Client: The target is a DUF4351 domain-containing protein from Okeania, possibly just one domain of it, and the site spans helices and loops. The binder is an antibody Fv.

Target sequence: MKESVIYQEIFQEGEQRAFQVGFERGFERGFQRGFERGFQKGQAKIIVLVLTHSLGIIYEEIEAKIRSLSISQLNELAIAQLNFTFLEDLINWLSESEN

Starting design: VH: QITLKESGPTLVKPTQTLTLTCTFSGFSPSSKRGSASWIRQPPGKALEWLASIYVKDFKVYNPSLKSRLTVTKDTSKNQVVLTMTNMDPVDTATYYCARRVSKSSVYWGQGTLVTVSS VL: DIQMTQSPSSLSTSVGDRVTITCRASQDIRKHLAWYQQKPGKAPKLLIYDATSLQSGVASRFSGSGSGTDFTFTISSLQPEDVATYFCQQYYSLLYTFGQGTKLEIK

Predicted starting complex, target first:
């Protein structure tokens, strides 16, 4: 009877720790996804700003395509845009880079 | 060397639908690059751009004519097709297809005169 | 919609004369402007791109200048074979627009 009570206390502590570890892992994964999404959105906004300044009006469909690119693709675009001289260079790059 | 040729009817009656085909010959080093455009010129008047189509079927239409225009492509035939509905005598013009690959690489077809009359 | 206003609409001058044609854009188009030559019954021929750059194979008497909204096309010394209609085109927007054209004739 005394040993049974002690066992249940240890078991409850084990369950509470397992729950806490699972919650912390879930929170960390959620934070990582939120950070990556926020970073991607910010990166896309800056790239669209730079392209609008250098190339002129970026049509809504083209802007949406840029905003859908991965962080890696946005990095590539940020470098490639240094060689763009007019709006059609951007359209061609988006077409060539799509899988 | 890239060449372009427009084909289709030379006489169309009012209200009919015009269908024009642009056939490409030759190879561009960048086959995934550039646009194809349709441009018309009424006799003695300015050129008017109608529509453009890009590699991934991105399309742009002249806003004043958008409801009447459709542009499509058939890559297996190296063709771009313009459809223009509800033709009117004011649409009488020489119709050109053109391809732009870069600022300096622009190719025009010879043009085809389309007359719209009863 | 970017409107291109070209002047003059026609011009008659002598062989050897300097010819000047202007285009004004309704908004800033950077240097994304082309000049074309068109002879009767022919497709347009590109002469100048990027406002100032001479196309390969085009005679050096042709030149372009300007940026933003005001652009100028010049023939330094008119030749008999230069009789044609000349017009500008903006490609800053995907909605291409053209000047009305200048018909050039020799007196």
């Amino acid at each position: 009877m005394k040993e049974s009570v002690i066992y249940q206390e240890i078991f409850q502590e084990g369950e509470q720790r397992a729950f806490q570890v699972g919650f912390e892992r879930g929170f960390e994964r959620g934070f990582q996804r939120g950070f990556e999404r926020g970073f991607q959105k910010g990166q896309a906004k800056i790239i669209v700003l730079v392209l609008t300044h250098s190339l002129g009006i970026i049509y809504e469909e083209i802007e949406a395509k840029i905003r859908s690119l991965s962080i890696s693709q946005l990095n590539e675009l940020a470098i490639a845009q240094l060689n763009f001289t007019f709006l059609e260079d951007l359209i061609n790059w988006l077409s060539e880079s799509e899988n | 060397q890239i060449t372009l040729k427009e084909s289709g009817p030379t006489l169309v009656k009012p209200t009919q639908t015009l269908t024009l085909t642009c056939t490409f010959s030759g190879f561009s080093p960048s086959s995934k690059r550039g646009s194809a455009s349709w441009i018309r010129q009424p006799p003695g008047k300015a050129l008017e751009w109608l529509a453009s189509i890009y590699v991934k079927d991105f399309k742009v239409y002249n806003p004043s004519l958008k409801s009447r225009l459709t542009v499509t492509k058939d890559t297996s035939k190296n063709q771009v097709v313009l459809t223009m509905t509800n033709m009117d005598p004011v649409d009488t013009a020489t119709y050109y297809c053109a391809r732009r690959v870069s600022k300096s690489s622009v190719y025009w077809g010879q043009g085809t005169l389309v007359t719209v009359s009863s | 919609d970017i409107q291109m206003t070209q002047s003059p609409s026609s011009l008659s001058t002598s062989v050897g004369d300097r010819v000047t044609i202007t285009c004004r854009a309704s908004q800033d188009i950077r240097k994304h402007l082309a000049w074309y030559q068109q002879k009767p019954g022919k497709a347009p021929k590109l002469l100048i791109y990027d406002a100032t750059s001479l196309q390969s194979g085009v005679a050096s008497r042709f030149s372009g200048s300007g940026s933003g909204t005001d652009f100028t096309f010049t023939i330094s010394s008119l030749q008999p074979e230069d009789v044609a209609t000349y017009f500008c085109q903006q490609y800053y927007s995907l909605l291409y627009t053209f000047g009305q054209g200048t018909k050039l004739e020799i007196k």

Consultant: All structures and binding effects here come from evaluating computed interfaces, not from measurement. HC and LC mark the binder's heavy and light chains, each numbered sequentially.

Client: What does HC V55N do in CDR-H2?

Consultant: It is predicted to improve binding and becomes the incumbent. HC Val55 rests against target Ser95, whereas Asn hydrogen-bonds to it, so an amide probably suits this polar neighbor better than a branched hydrocarbon.

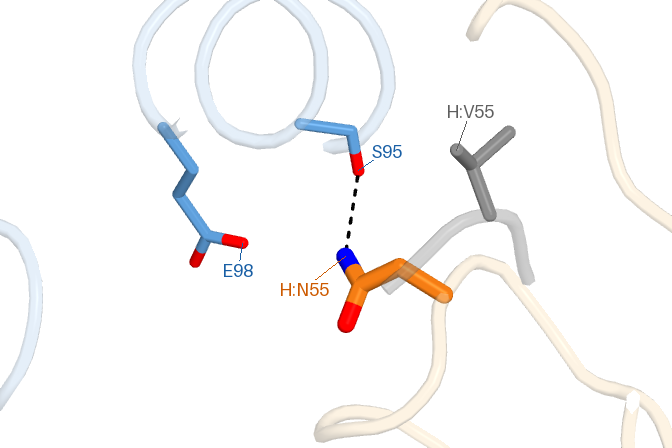
HC V55N near target Ser95 and Glu98, with the old side chain gray, the new one orange and target residues blue. Dashes in these pictures mark polar contacts in a single prediction; a bond that most other predictions lack is treated as absent in the text.

Client: And HC N55A with HC K56G?

Consultant: Predicted affinity increases, and both substitutions carry forward. HC Ala55 gives up the hydrogen bond and only grazes target Ile91, Asn92 and Ser95. However, HC Gly56 bonds to that serine through its backbone, where Lys had no lasting contact. Smaller residues may let the loop approach closer, though neither can be credited alone.

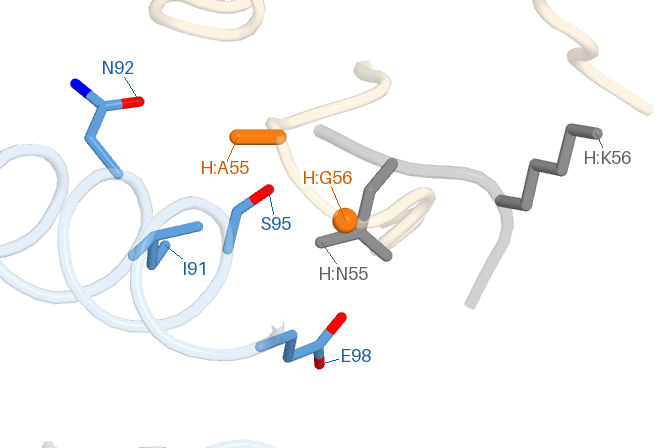
HC N55A and K56G with target Ile91, Asn92 and Ser95.

Client: How about HC F58H in CDR-H2 with HC K103L in CDR-H3?

Consultant: This mutant ranks far lower, so the incumbent stays. HC Phe58 lies against target Glu61, Ile62 and Ile91; His keeps only Ile91 of these, adding a hydrogen bond to target Lys65. HC Leu103 still touches target Thr85 and Phe86 but cannot make lysine's bond to the Thr85 backbone. Backbone bonds from HC Gly34 and Gly56 also disappear.

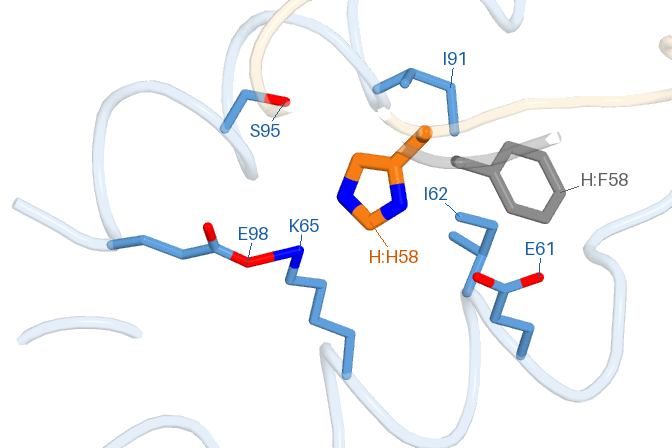
HC F58H with target Glu61, Ile62, Lys65 and Ile91.

Client: What if HC F58H comes with LC S93I in CDR-L3?

Consultant: The pair is predicted to be very damaging and is dropped. It replaces the phenyl ring of HC Phe58 and removes the LC Ser93 hydroxyl that bonds to target Tyr59. No reliable bound arrangement emerges, so the new contacts are unknown.

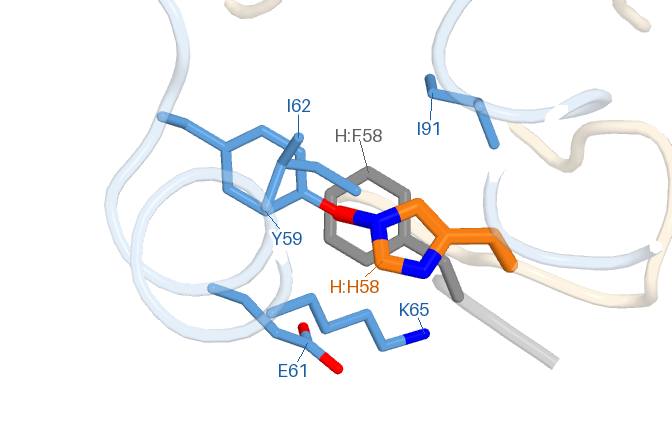
HC F58H with target Tyr59, Glu61, Ile62 and Ile91.

Client: What about LC L94I in CDR-L3?

Consultant: It is a poorer predicted binder, so Leu stays. Both isomers touch target Tyr59 and Leu87, and Ile adds target Ile91, but the backbone hydrogen bond to Tyr59 goes, as do those from HC Gly34 and Gly56. Branching nearer the backbone may shift how the antibody sits.

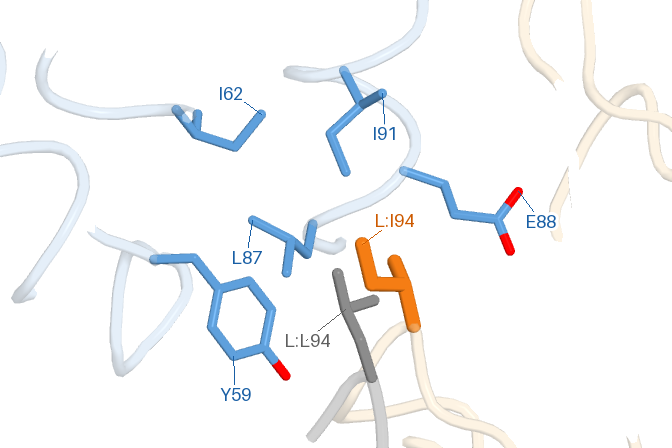
LC L94I with target Tyr59, Leu87 and Ile91.

Client: And HC R100I in CDR-H3 with LC R30F in CDR-L1?

Consultant: Predicted affinity decreases sharply, and both arginines stay. In the incumbent, HC Arg100 leans on target Phe86, while LC Arg30 hydrogen-bonds to the backbone of target His53 and Ser54, which a Phe side chain cannot do. The mutant cannot be placed with confidence, leaving the cause uncertain.

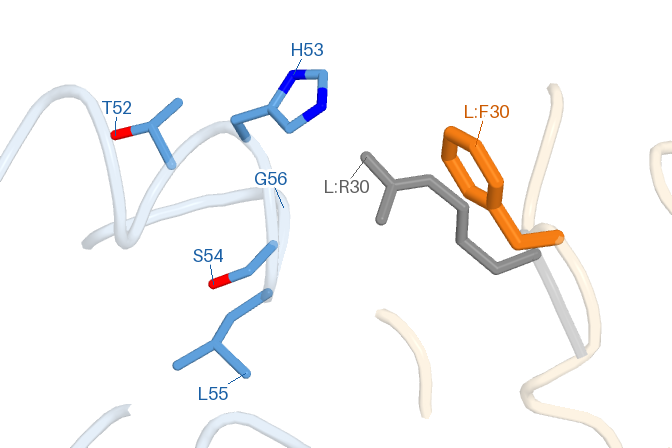
LC R30F, laid onto the earlier design's pose, near target His53 and Ser54.

Client: How does LC L54R in CDR-L2 fare?

Consultant: It ranks lower and is set aside. Neither Leu nor Arg consistently reaches the target. Elsewhere, LC Arg30 gains packing against target His53 and LC Tyr92 a backbone bond with target Ile57, so the contacts do not explain the decline.

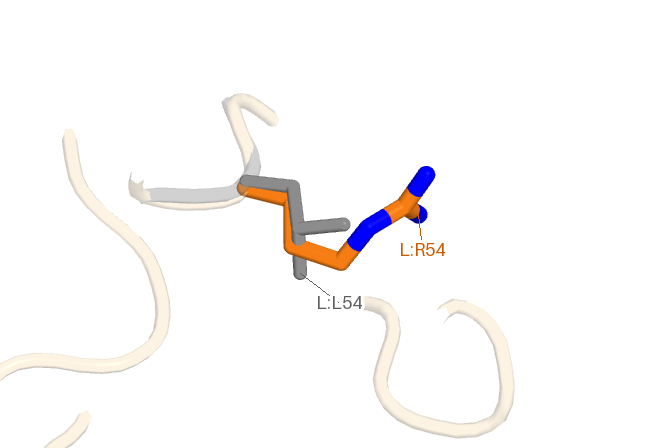
LC L54R, with the old binder laid onto the new pose and no target residue close enough to draw.

Client: What comes of HC F58M with LC L94I?

Consultant: Together they are predicted to impair binding, and neither is kept. HC Met58 retains target Ile91 but trades Glu61 and Ile62 for packing and a backbone bond at Ser95. LC Ile94 again lacks the bond to target Tyr59. Since that substitution ranks lower alone, methionine's share is unclear.

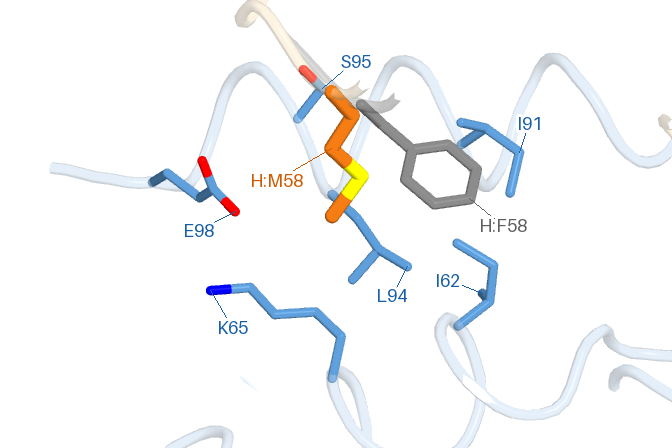
HC F58M, with the old binder laid onto the new pose, near target Ile62, Ile91 and Ser95.

Client: And HC S35K in CDR-H1?

Consultant: It is a much poorer predicted binder, so Ser remains. HC Ser35 hydrogen-bonds to target Glu88, while Lys lies against it and forms a salt bridge. The charges match, but fitting a long side chain here and stripping away its water may cost more than the bridge returns.

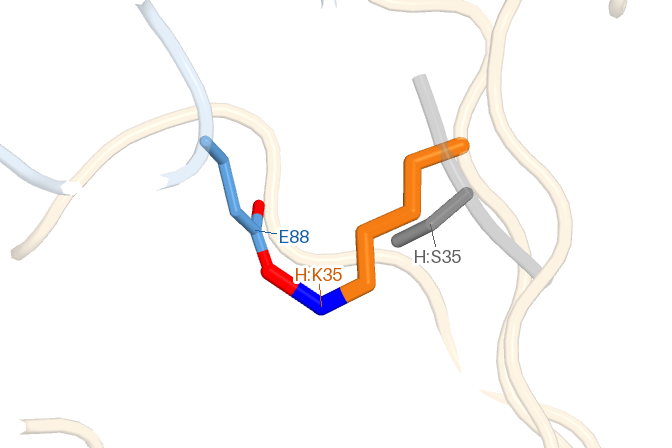
HC S35K with target Glu88.

Client: What about HC A36T in CDR-H1 with LC S93T?

Consultant: The pair is predicted to be advantageous and becomes the incumbent. HC position 36 has no stable target contact either way, and LC Thr93 only brushes target Tyr59, where Ser made a hydrogen bond. The gains lie elsewhere: HC Lys32 makes a backbone bond to target Ser95, and HC Arg100 settles against target Glu88. The effect may be indirect, through loop positioning, and could come from either substitution or both.

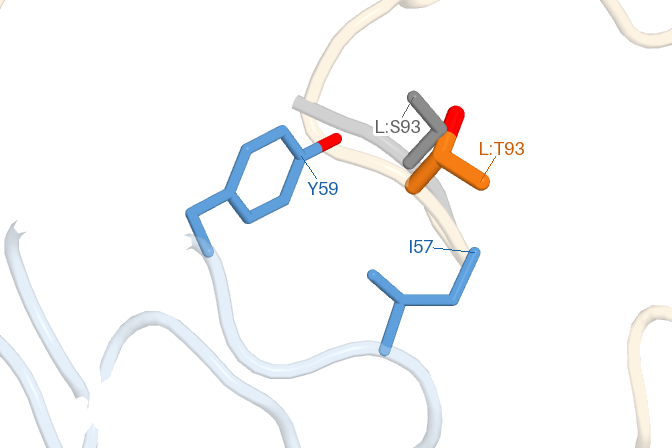
LC S93T with target Ile57 and Tyr59.

Client: How about HC K103V with LC Y92Q in CDR-L3?

Consultant: They are predicted to be tolerated, ranking about level, so the incumbent stands. HC Val103 keeps target Phe86 but loses Thr85. LC Gln92 exchanges tyrosine's contact with target Gly56 for a hydrogen bond to the target Leu55 backbone. LC His32 gains a bond to target Thr85, while LC Arg30 loses one to target Ser54. These changes plausibly cancel.

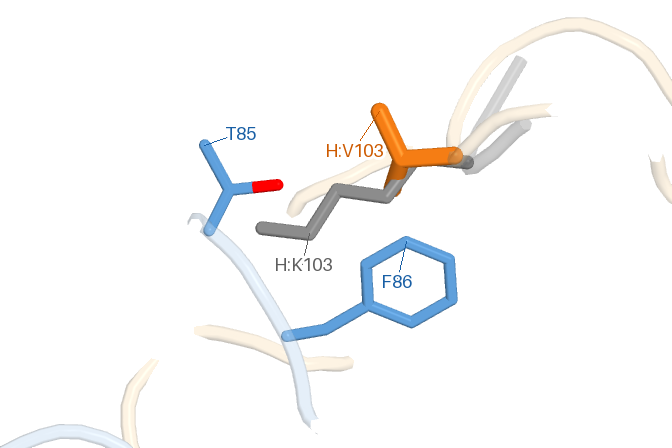
HC K103V with target Thr85 and Phe86.

Client: What does LC H32F do in CDR-L1?

Consultant: It is predicted to impair binding severely, so His stays. Both rings meet target Phe86, so that contact does not explain it. Despite some new contacts elsewhere, the backbone bonds from HC Lys32 to target Ser95 and HC Ser35 to target Glu88 vanish. The larger, nonpolar ring may shift the whole interface.

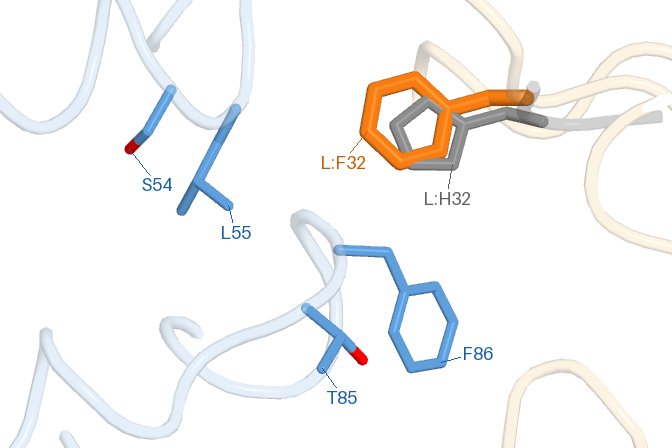
LC H32F with target Leu55, Thr85 and Phe86.

Client: And HC A55G with HC G56A?

Consultant: Predicted affinity decreases, and the swap is discarded. HC Gly55 grazes only target Ser95, and HC Ala56 loses glycine's light contact with it. The backbone bonds from HC Lys32 and Ser35 go again. The loop may need glycine's flexibility specifically at position 56, although this pair cannot establish that.

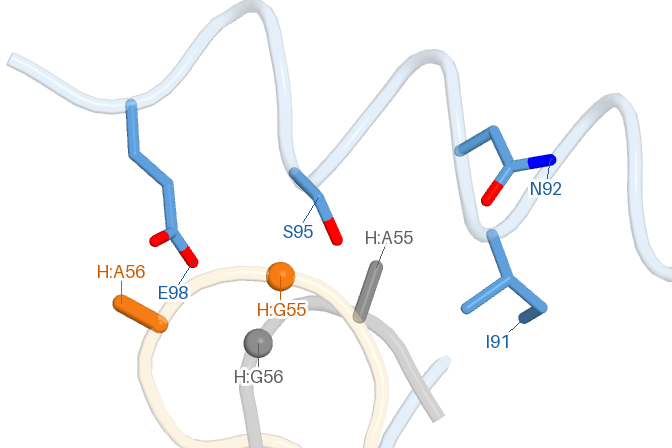
HC A55G and G56A with target Ile91, Asn92 and Ser95.

Client: What about HC R100N alone?

Consultant: It ranks far lower, so Arg is retained. HC Arg100 lies against target Phe86 and Glu88, whereas Asn scarcely reaches the glutamate and loses the ring. A long, positive side chain seems well matched to this aromatic and acidic patch.

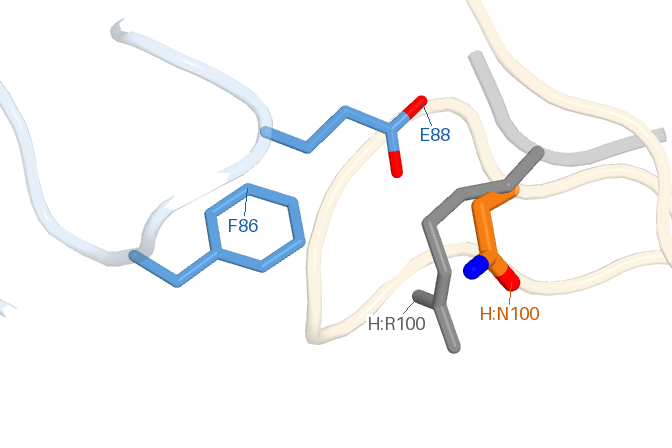
HC R100N with target Phe86 and Glu88.

Client: And HC F58H together with HC R100I?

Consultant: That is predicted to be highly damaging, leaving the incumbent in place. HC His58 keeps target Ile91 and adds a backbone bond to Ser95, but loses Tyr59, Glu61 and Ile62. HC Ile100 still touches target Phe86 and Glu88, without the positive charge. Either loss could matter.

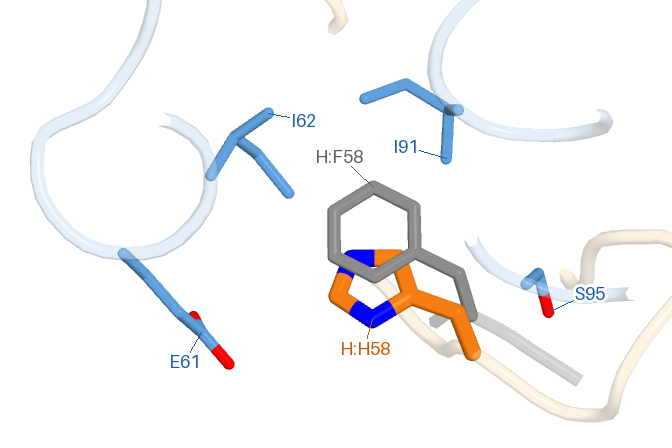
HC F58H, with the old binder laid onto the new pose, near target Glu61, Ile62, Ile91 and Ser95.

Client: How does HC R100M with HC K103I fare?

Consultant: It is a far poorer predicted binder and is not adopted. HC Met100 preserves contact with target Phe86 and Glu88, while HC Ile103 keeps Phe86 but loses target Thr85, including the hydrogen bond. With so much packing intact, removing positive charge near target Glu88 is a plausible cause.

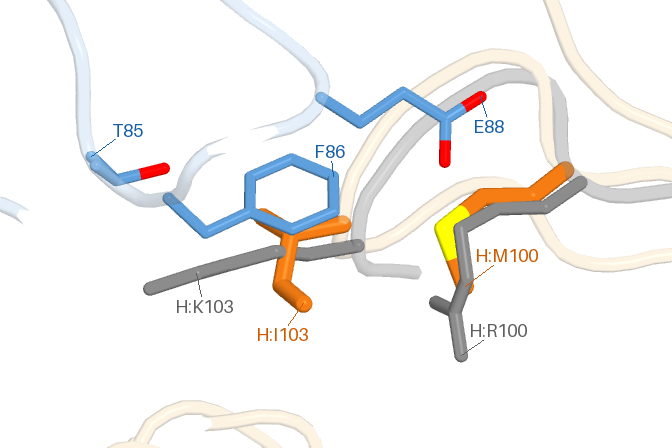
HC R100M and K103I with target Thr85, Phe86 and Glu88.

Client: Which design is best overall?

Consultant: The one carrying HC A36T, V55A and K56G with LC S93T. It ranks far higher than the start, and its predicted interface is moderately confident.

Final design: VH: QITLKESGPTLVKPTQTLTLTCTFSGFSPSSKRGSTSWIRQPPGKALEWLASIYAGDFKVYNPSLKSRLTVTKDTSKNQVVLTMTNMDPVDTATYYCARRVSKSSVYWGQGTLVTVSS VL: DIQMTQSPSSLSTSVGDRVTITCRASQDIRKHLAWYQQKPGKAPKLLIYDATSLQSGVASRFSGSGSGTDFTFTISSLQPEDVATYFCQQYYTLLYTFGQGTKLEIK

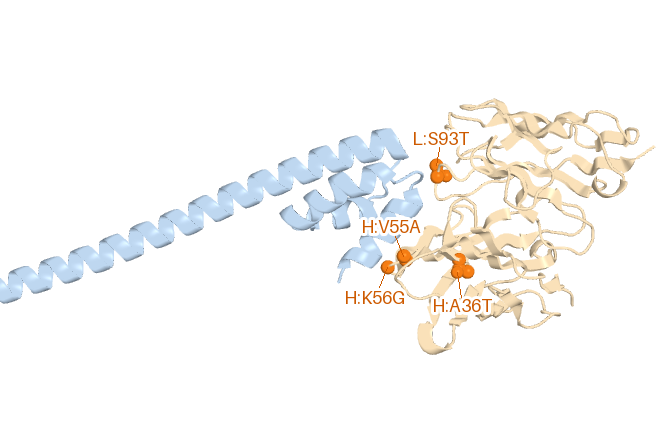
The final complex, with the target pale blue, the binder pale orange and side chains that differ from the start as orange spheres.

Client: So what does this target want from a binder?

Consultant: The predictions favor surrounding target Phe86 with HC Arg100, HC Lys103, LC His32 and LC Tyr91, and meeting target Glu88 with HC Ser35, Tyr54 and Arg100. Single substitutions support a long, positive residue at HC 100, a small polar one at HC 35, His over Phe at LC 32, and Leu over Ile at LC 94, beside target Tyr59.

Paired substitutions more tentatively favor Phe at HC 58 against target Ile62 and Ile91, Arg at LC 30 to bond with the target backbone, and Thr at HC 36 and LC 93. They also favor compact Ala and Gly at HC 55 and 56, near where the CDR-H1 backbone bonds to target Asn92 and Ser95. HC 103 and LC 92 allow some joint variation.

The predictions argue against crowding HC 35, neutralizing HC 100 or putting His at HC 58, though that substitution never appears alone. Nor do they reliably reward an added contact, especially when backbone hydrogen bonds are lost elsewhere.